The target is UPF0102 protein A2475_01645, from bacteria. Its site spans a helical surface and the neighbouring strands and loops.

Target sequence: MRHKQEPISKNSNFKSTREKGNEAEDTAVELLLGKGYQIIKRNFIYGRIGEIDIVAKDGNILVFVEVKSRKTNEYGSPLESVTPKKQKILRRVAEGYYYINKLNDVESRFDIITIDYSVKPPTIEHLINAIW

Starting nanobody: EVQLVESGGGVVQPGGSLRLSCAASGFTISSHILYWYRQAAGIERELIASINDRGITFYVDSVKGRFTISRDNSENTMYLQMNSLRAEDTGLYYCAAQRKPVLSLPRRGYWGQGTLVTVSS

The two are predicted to dock like this:
């Protein structure tokens, strides 16, 4: 159980960039599991290139998931929250995932999950195949 | 003796409303993710709404704005308020609960037996 931690400095608290408490990411995992996805990896990092928040499977399809929070007074579509630069980084990190795991003919896609805190109660949305 | 028991299903005309309840016994829901699923004839069971322990909700597009999921931890019960019902909402409605945290070694969630909702003109 990872929710019982001492209230001390960041480094002594078992926190790392990958292990930081991320309520939005936890909520996204809960939704994906509720939909019957398998969670493969969280916070996959590839060198110094970047990170993918969640790697999952929808049946035989490998799903790379970016998690975004929409805060009060934020505007724009969820698709606009992932810039072309970020999309390029995500593709490179996903290629790294294939390389490290020696994957060849595995179908994959990129999804976005958003949590909208501008409404009460907050809502979560799942945008399938939202990054090309 | 862990149980989830759905209630509140019935027959209603299009445009009508129903409120489903999912009462838990044998465990407390306070640290659980709660789900409503719907199974129409000839279709696989689908997730239609969920609410986590912090109140964050999910709805499929087909029910957004018409259905409202809620939880009452003090009554150990989850609800689904269904308004503006349509014929396509007809089906068996199941609740489920899954203990948090959901890790690589999760416990299985609990399932109810289902309650029938029929929307007939």
């Amino acid at each position: 159980m990872r929710h019982k931690q001492e209230p001390i400095s960041k480094n002594s608290n078992f926190k790392s960039t990958r292990e930081k408490g991320n309520e939005a990411e936890d909520t996204a995992v809960e939704l994906l599991l509720g939909k019957g996805y398998q969670i493969i990896k969280r916070n996959f990092i590839y060198g110094r290139i970047g990170e993918i928040d969640i790697v999952a499977k929808d049946g035989n399809i490998l799903v790379f998931v970016e998690v975004k929070s929409r805060k009060t007074n934020e505007y724009g579509s969820p698709l606009e929250s992932v810039t072309p630069k970020k999309q390029k980084i995500l593709r490179r990190v996903a290629e790294g995932y294939y390389y490290i795991n020696k994957l060849n003919d595995v179908e994959s896609r990129f999804d976005i999950i958003t949590i909208d805190y501008s409404v009460k109660p907050p809502t979560i949305e799942h945008l399938i195949n939202a990054i090309w | 003796e862990v149980q989830l028991v759905e209630s509140g299903g019935g027959v209603v005309q299009p445009g009508g409303s129903l409120r489903l309840s999912c009462a838990a016994s044998g465990f407390t829901i306070s640290s659980h993710i709660l789900y409503w699923y719907r199974q129409a004839a000839g279709i696989e069971r689908e997730l239609i709404a969920s609410i986590n322990d912090r109140g964050i909700t999910f709805y499929v597009d087909s029910v957004k704005g018409r259905f409202t999921i809620s939880r009452d931890n003090s009554e150990n019960t989850m609800y689904l308020q269904m308004n503006s019902l349509r014929a396509e909402d007809t089906g068996l409605y199941y609740c489920a609960a899954q203990r948090k945290p959901v890790l690589s070694l999760p416990r299985r969630g609990y399932w109810g037996q289902g309650t029938l909702v029929t929307v007939s003109s």

All structures and outcomes here are computed, and none has been checked by experiment. Numbering runs sequentially along each chain and follows no antibody scheme.

At the start, the binder's CDR1 and framework meet target helix residues Glu30 and Gly34, while CDR2 reaches from that helix to target Pro122 and Ile124. Each step mutates the reference, meaning the best binder so far, and is compared with it.

Step 1: what does p.Ile33Leu/p.Phe58Arg do?

Result: It is expected to hurt, so the start remains the reference. Binder Ile33 in CDR1 originally touches target Glu30, and Phe58 in CDR2 rests against target Leu31, Lys35 and Ile124. The variant docks differently, with Leu33 against target Glu107 and Arg58 forming a salt bridge to target Asp58 beside Ile61. A charge may suit the old, largely nonpolar patch poorly, though neither mutation is tested alone.

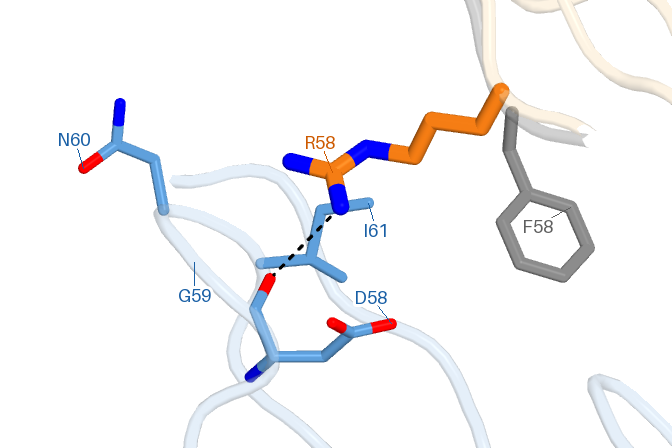
Binder p.Phe58Arg is shown with the old binder laid onto the new pose, the old side chain gray, the new one orange, and target Asp58, Gly59, Asn60 and Ile61 blue. Only one of the repeated predictions is pictured each time, with dashes for its possible hydrogen bonds; a bond that most other predictions lack is treated as absent in the text.

Step 2: how does p.Arg54Val/p.Ile56Met fare in CDR2?

Result: The pair is expected to hurt badly and is dropped. In the reference, binder Arg54 forms a salt bridge with target Glu23, and binder Ile56 nestles among target Thr27, Ile115, Tyr117, Pro122 and Ile124. The variant cannot be placed reliably, perhaps because of the lost charge, the more flexible methionine, or both.

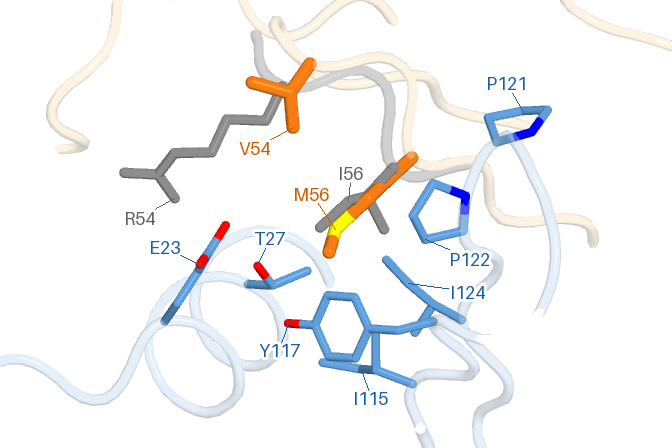
Binder p.Arg54Val/p.Ile56Met appears with target residues including Glu23, Thr27, Tyr117 and Ile124.

Step 3: what about p.Arg54Lys/p.Phe58Leu?

Result: This too is expected to hurt greatly, and the reference stands. No dependable pose emerges. Lysine keeps the charge that pairs with target Glu23 but has less reach, while leucine lacks the broad ring that covers target Leu31, Lys35 and Ile124. Either could be responsible.

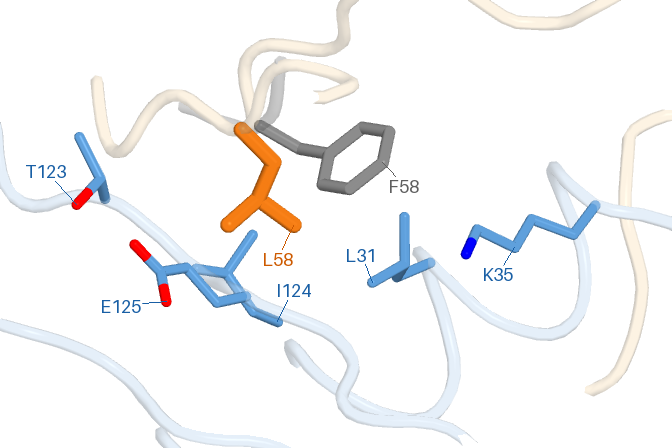
Binder p.Phe58Leu is laid onto the earlier pose near target Leu31, Lys35 and Ile124.

Step 4: what happens with p.Ile56Leu alone?

Result: The swap is expected to hurt severely and is discarded. Binder Ile56 fits between the target's helix and strands, but with leucine the docking becomes uncertain. The two are equally large and both hydrophobic, which suggests that the position of the branch matters.

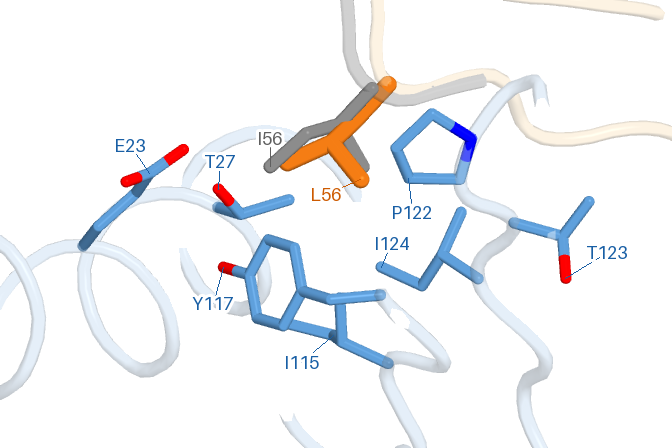
Binder p.Ile56Leu is shown with target Thr27, Ile115, Tyr117, Pro122 and Ile124.

Step 5: how does p.Tyr35Thr in CDR1 compare?

Result: It is expected to hurt sharply and is not kept. Binder Tyr35 hydrogen-bonds to the backbone of target Glu30 and lies against Gly34, whereas the variant has no trustworthy placement. Threonine retains a hydroxyl but is probably too short to make that bond or cover the glycine.

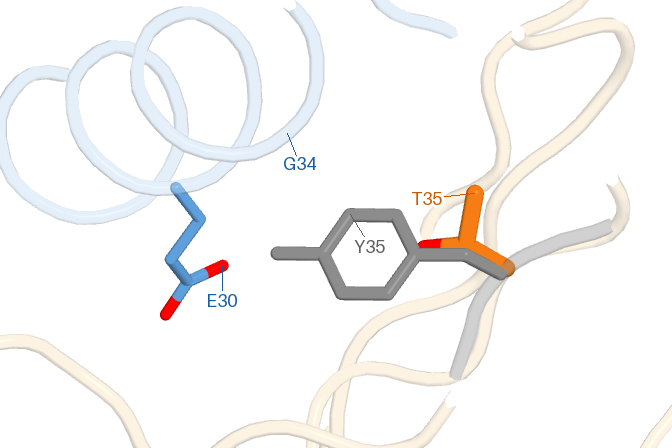
Binder p.Tyr35Thr is laid onto the earlier pose beside target Glu30 and Gly34.

Step 6: what comes of p.Ile33Val/p.Val102Ile?

Result: Together they are expected to help, and this variant becomes the reference. The smaller binder Val33 still touches target Glu30, while position 102 in CDR3 has no lasting target contact before or after. Binder Pro106 gains a contact with target Leu33, so CDR3 may settle differently, but neither mutation can be credited alone.

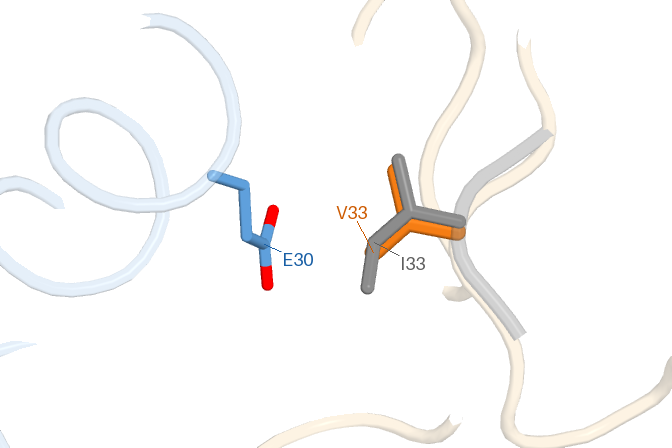
Binder p.Ile33Val is shown next to target Glu30.

Step 7: what does p.Thr57Ile do in CDR2?

Result: This mutation is expected to help and is carried forward. Both binder residues touch target Pro121 and make backbone-to-backbone hydrogen bonds with Pro122 and Ile124. Threonine's additional bond to the target Pro122 backbone disappears, as does the contact between binder Pro106 and target Leu33. A better nonpolar fit against the Pro121 ring may outweigh those losses.

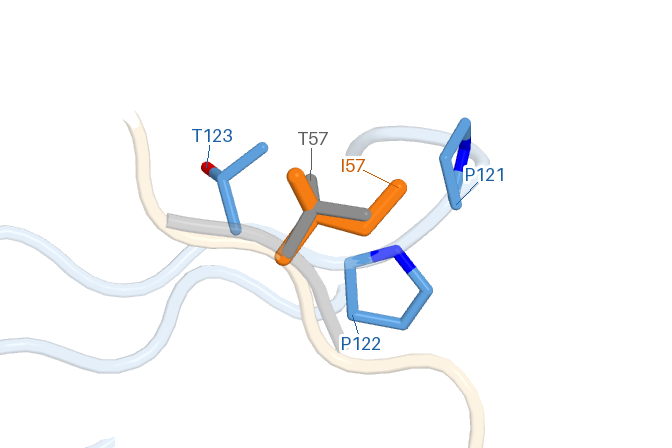
Binder p.Thr57Ile appears beside target Pro121, Pro122 and Thr123.

Step 8: how does p.Ile102Leu fare?

Result: It is expected to make little difference, so the binder keeps Ile102. The pose shifts, but neither side chain touches the target consistently, which may explain the tolerance.

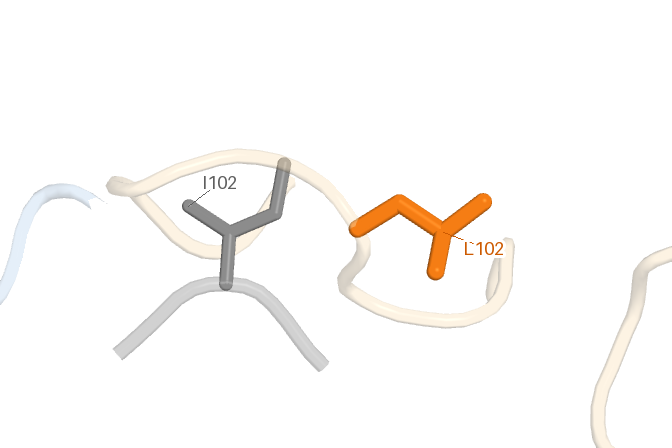
Binder p.Ile102Leu is shown with the old binder laid onto the new pose and no target residue near enough to draw.

Step 9: what about p.Ile56Glu?

Result: Glutamate is expected to hurt greatly and is rejected. Binder Ile56 touches target Thr27, Ile115, Tyr117, Pro122, Thr123 and Ile124 in the reference. The variant docks another way, with Glu56 holding no stable contact. Burying a charge in this mostly hydrophobic pocket is probably too costly.

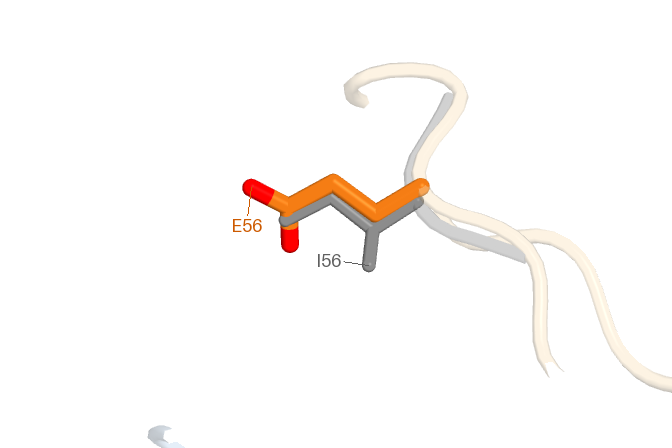
Binder p.Ile56Glu appears with the old binder laid onto the new pose and no target residue within drawing range.

Step 10: what follows from p.Phe58Met/p.Leu103Ile?

Result: The combination is expected to hurt badly, leaving the reference unchanged. Binder Phe58 normally covers target Leu31, Lys35 and Ile124, and Leu103 in CDR3 meets target Ile39. The variant finds no convincing pose. Both replacements are hydrophobic, so shape at one or both positions is the likely problem.

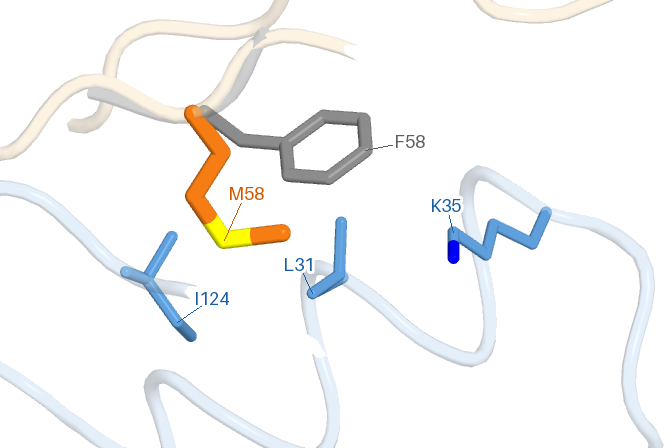
Binder p.Phe58Met is laid onto the earlier pose by target Leu31, Lys35 and Ile124.

Step 11: how does p.Tyr35Asp/p.Asn52Arg compare?

Result: These mutations are expected to hurt severely, and neither is kept. Binder Tyr35 and CDR2 residue Asn52 both hydrogen-bond to target Glu30 in the reference, but the variant's docking is unresolved. Aspartate may be repelled by that glutamate, and arginine, despite its complementary charge, may be too bulky.

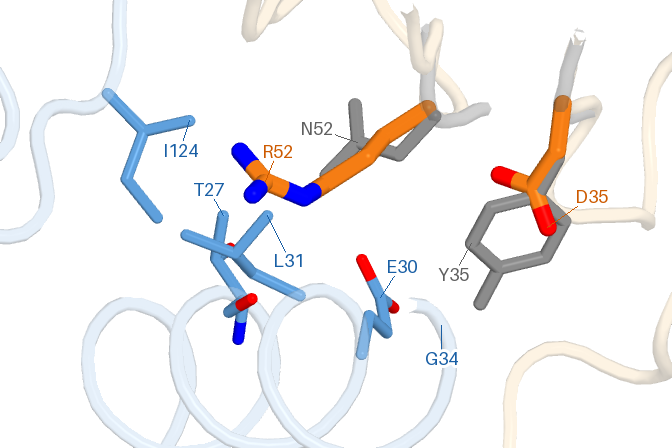
Binder p.Tyr35Asp/p.Asn52Arg is laid onto the earlier pose near target Thr27, Glu30, Leu31 and Gly34.

Step 12: what does p.Ile56Leu do in the current reference?

Result: Again it is expected to hurt greatly, and the binder keeps Ile56. The fit among target Thr27, Tyr117, Ile124 and their neighbours gives way to an unreliable pose. Seeing this in two backgrounds strengthens the inference that the pocket selects for shape.

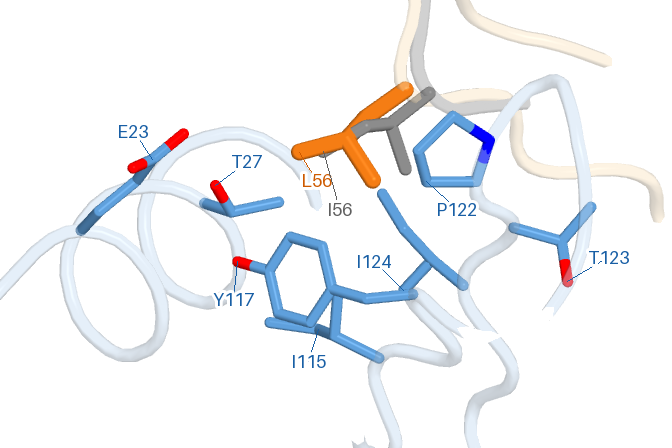
Binder p.Ile56Leu appears with target residues including Thr27, Ile115, Tyr117 and Ile124.

Step 13: what happens with p.Phe58Thr/p.Pro101Gly?

Result: The pair is expected to hurt sharply and is set aside. In the reference, binder Phe58 covers the patch around target Leu31, and Pro101 in CDR3 leans on target Val29, Glu30 and Leu33. The variant cannot be docked with confidence. Both mutations remove nonpolar surface, and this step cannot separate their effects.

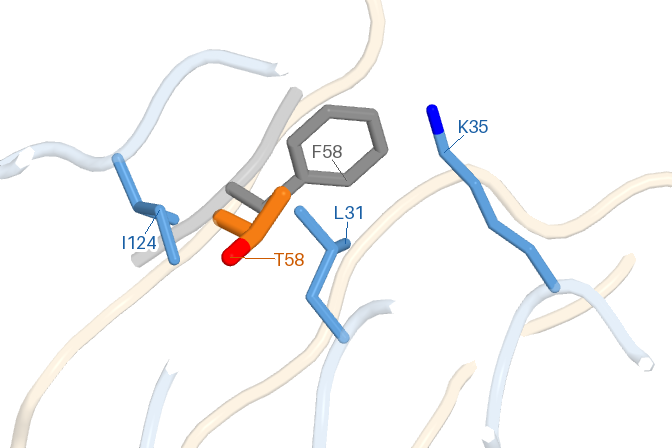
Binder p.Phe58Thr is shown with target Leu31, Lys35 and Ile124.

Step 14: what about p.Asn52His/p.Ile57Met?

Result: This is expected to hurt badly, so the reference holds. Binder Asn52 bonds to target Glu30 and binder Ile57 lies along target Pro121, whereas the variant has no well-defined pose. Histidine may disturb the bond, or methionine may support the backbone pairing less well than a beta-branched residue.

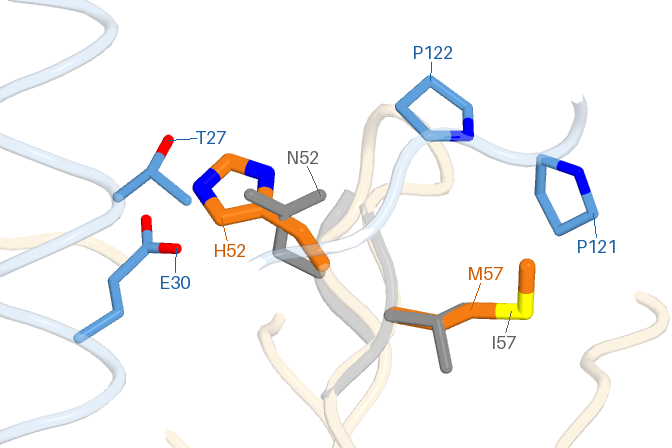
Binder p.Asn52His/p.Ile57Met is laid onto the earlier pose with target Thr27, Glu30, Pro121 and Pro122.

Step 15: how does p.Ile29Phe/p.Pro101Gly fare?

Result: It is expected neither to help nor to hurt appreciably, and is not adopted. Binder position 29 in CDR1 has no persistent target contact either way. The pose shifts, and Gly101 gives up proline's contacts with target Val29, Glu30 and Leu33. The contacts do not explain why this costs so little. The outcome points to p.Phe58Thr as the main problem in step 13, unless binder Phe29 compensates here.

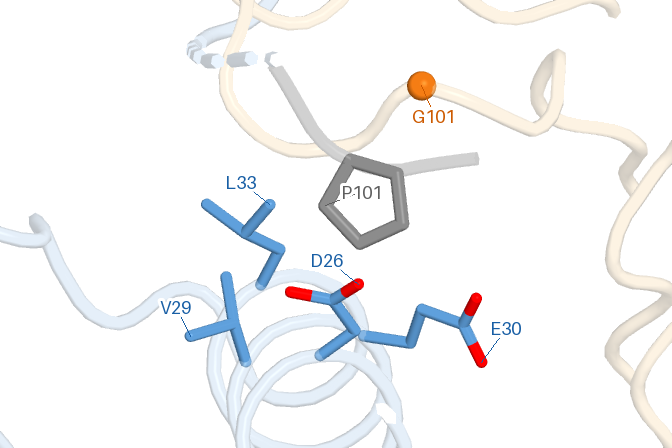
Binder p.Pro101Gly appears beside target Asp26, Val29, Glu30 and Leu33.

Which design is best overall?

The step 7 variant, carrying p.Ile33Val/p.Thr57Ile/p.Val102Ile, is predicted to be far better than the start and has a confidently modelled interface.

Its sequence: EVQLVESGGGVVQPGGSLRLSCAASGFTISSHVLYWYRQAAGIERELIASINDRGIIFYVDSVKGRFTISRDNSENTMYLQMNSLRAEDTGLYYCAAQRKPILSLPRRGYWGQGTLVTVSS

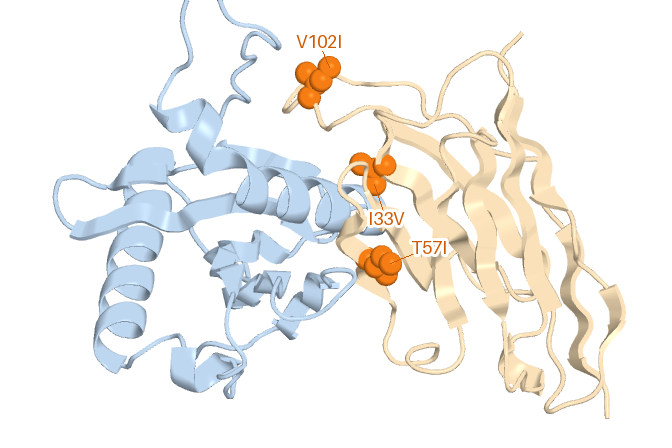
The whole final complex shows the target in pale blue and the binder in pale orange, with side chains that differ from the start as orange spheres.

What does this target want from a binder?

The predictions favor an interface centred on the binder's CDR2. Ile56 fills the pocket between the target's helix and strands, and Phe58 lays an aromatic ring across target Leu31, Lys35 and Ile124. Between them, binder position 57 pairs with the target backbone and does better as isoleucine than as threonine.

Along the target helix, they favor binder Tyr35 reaching the backbone of target Glu30. The best design also keeps binder Asn52 as a compact hydrogen-bond partner for that glutamate and Arg54 near target Glu23, and carries the binder's Val33 and Ile102 as a pair. The evidence for binder Asn52, Arg54 and Phe58 comes only from combined mutations.

Binder positions 101 and 102 appear more forgiving. The predictions argue against a charge or altered branching at binder position 56, a short side chain at 35 and, less directly, losing the ring at 58.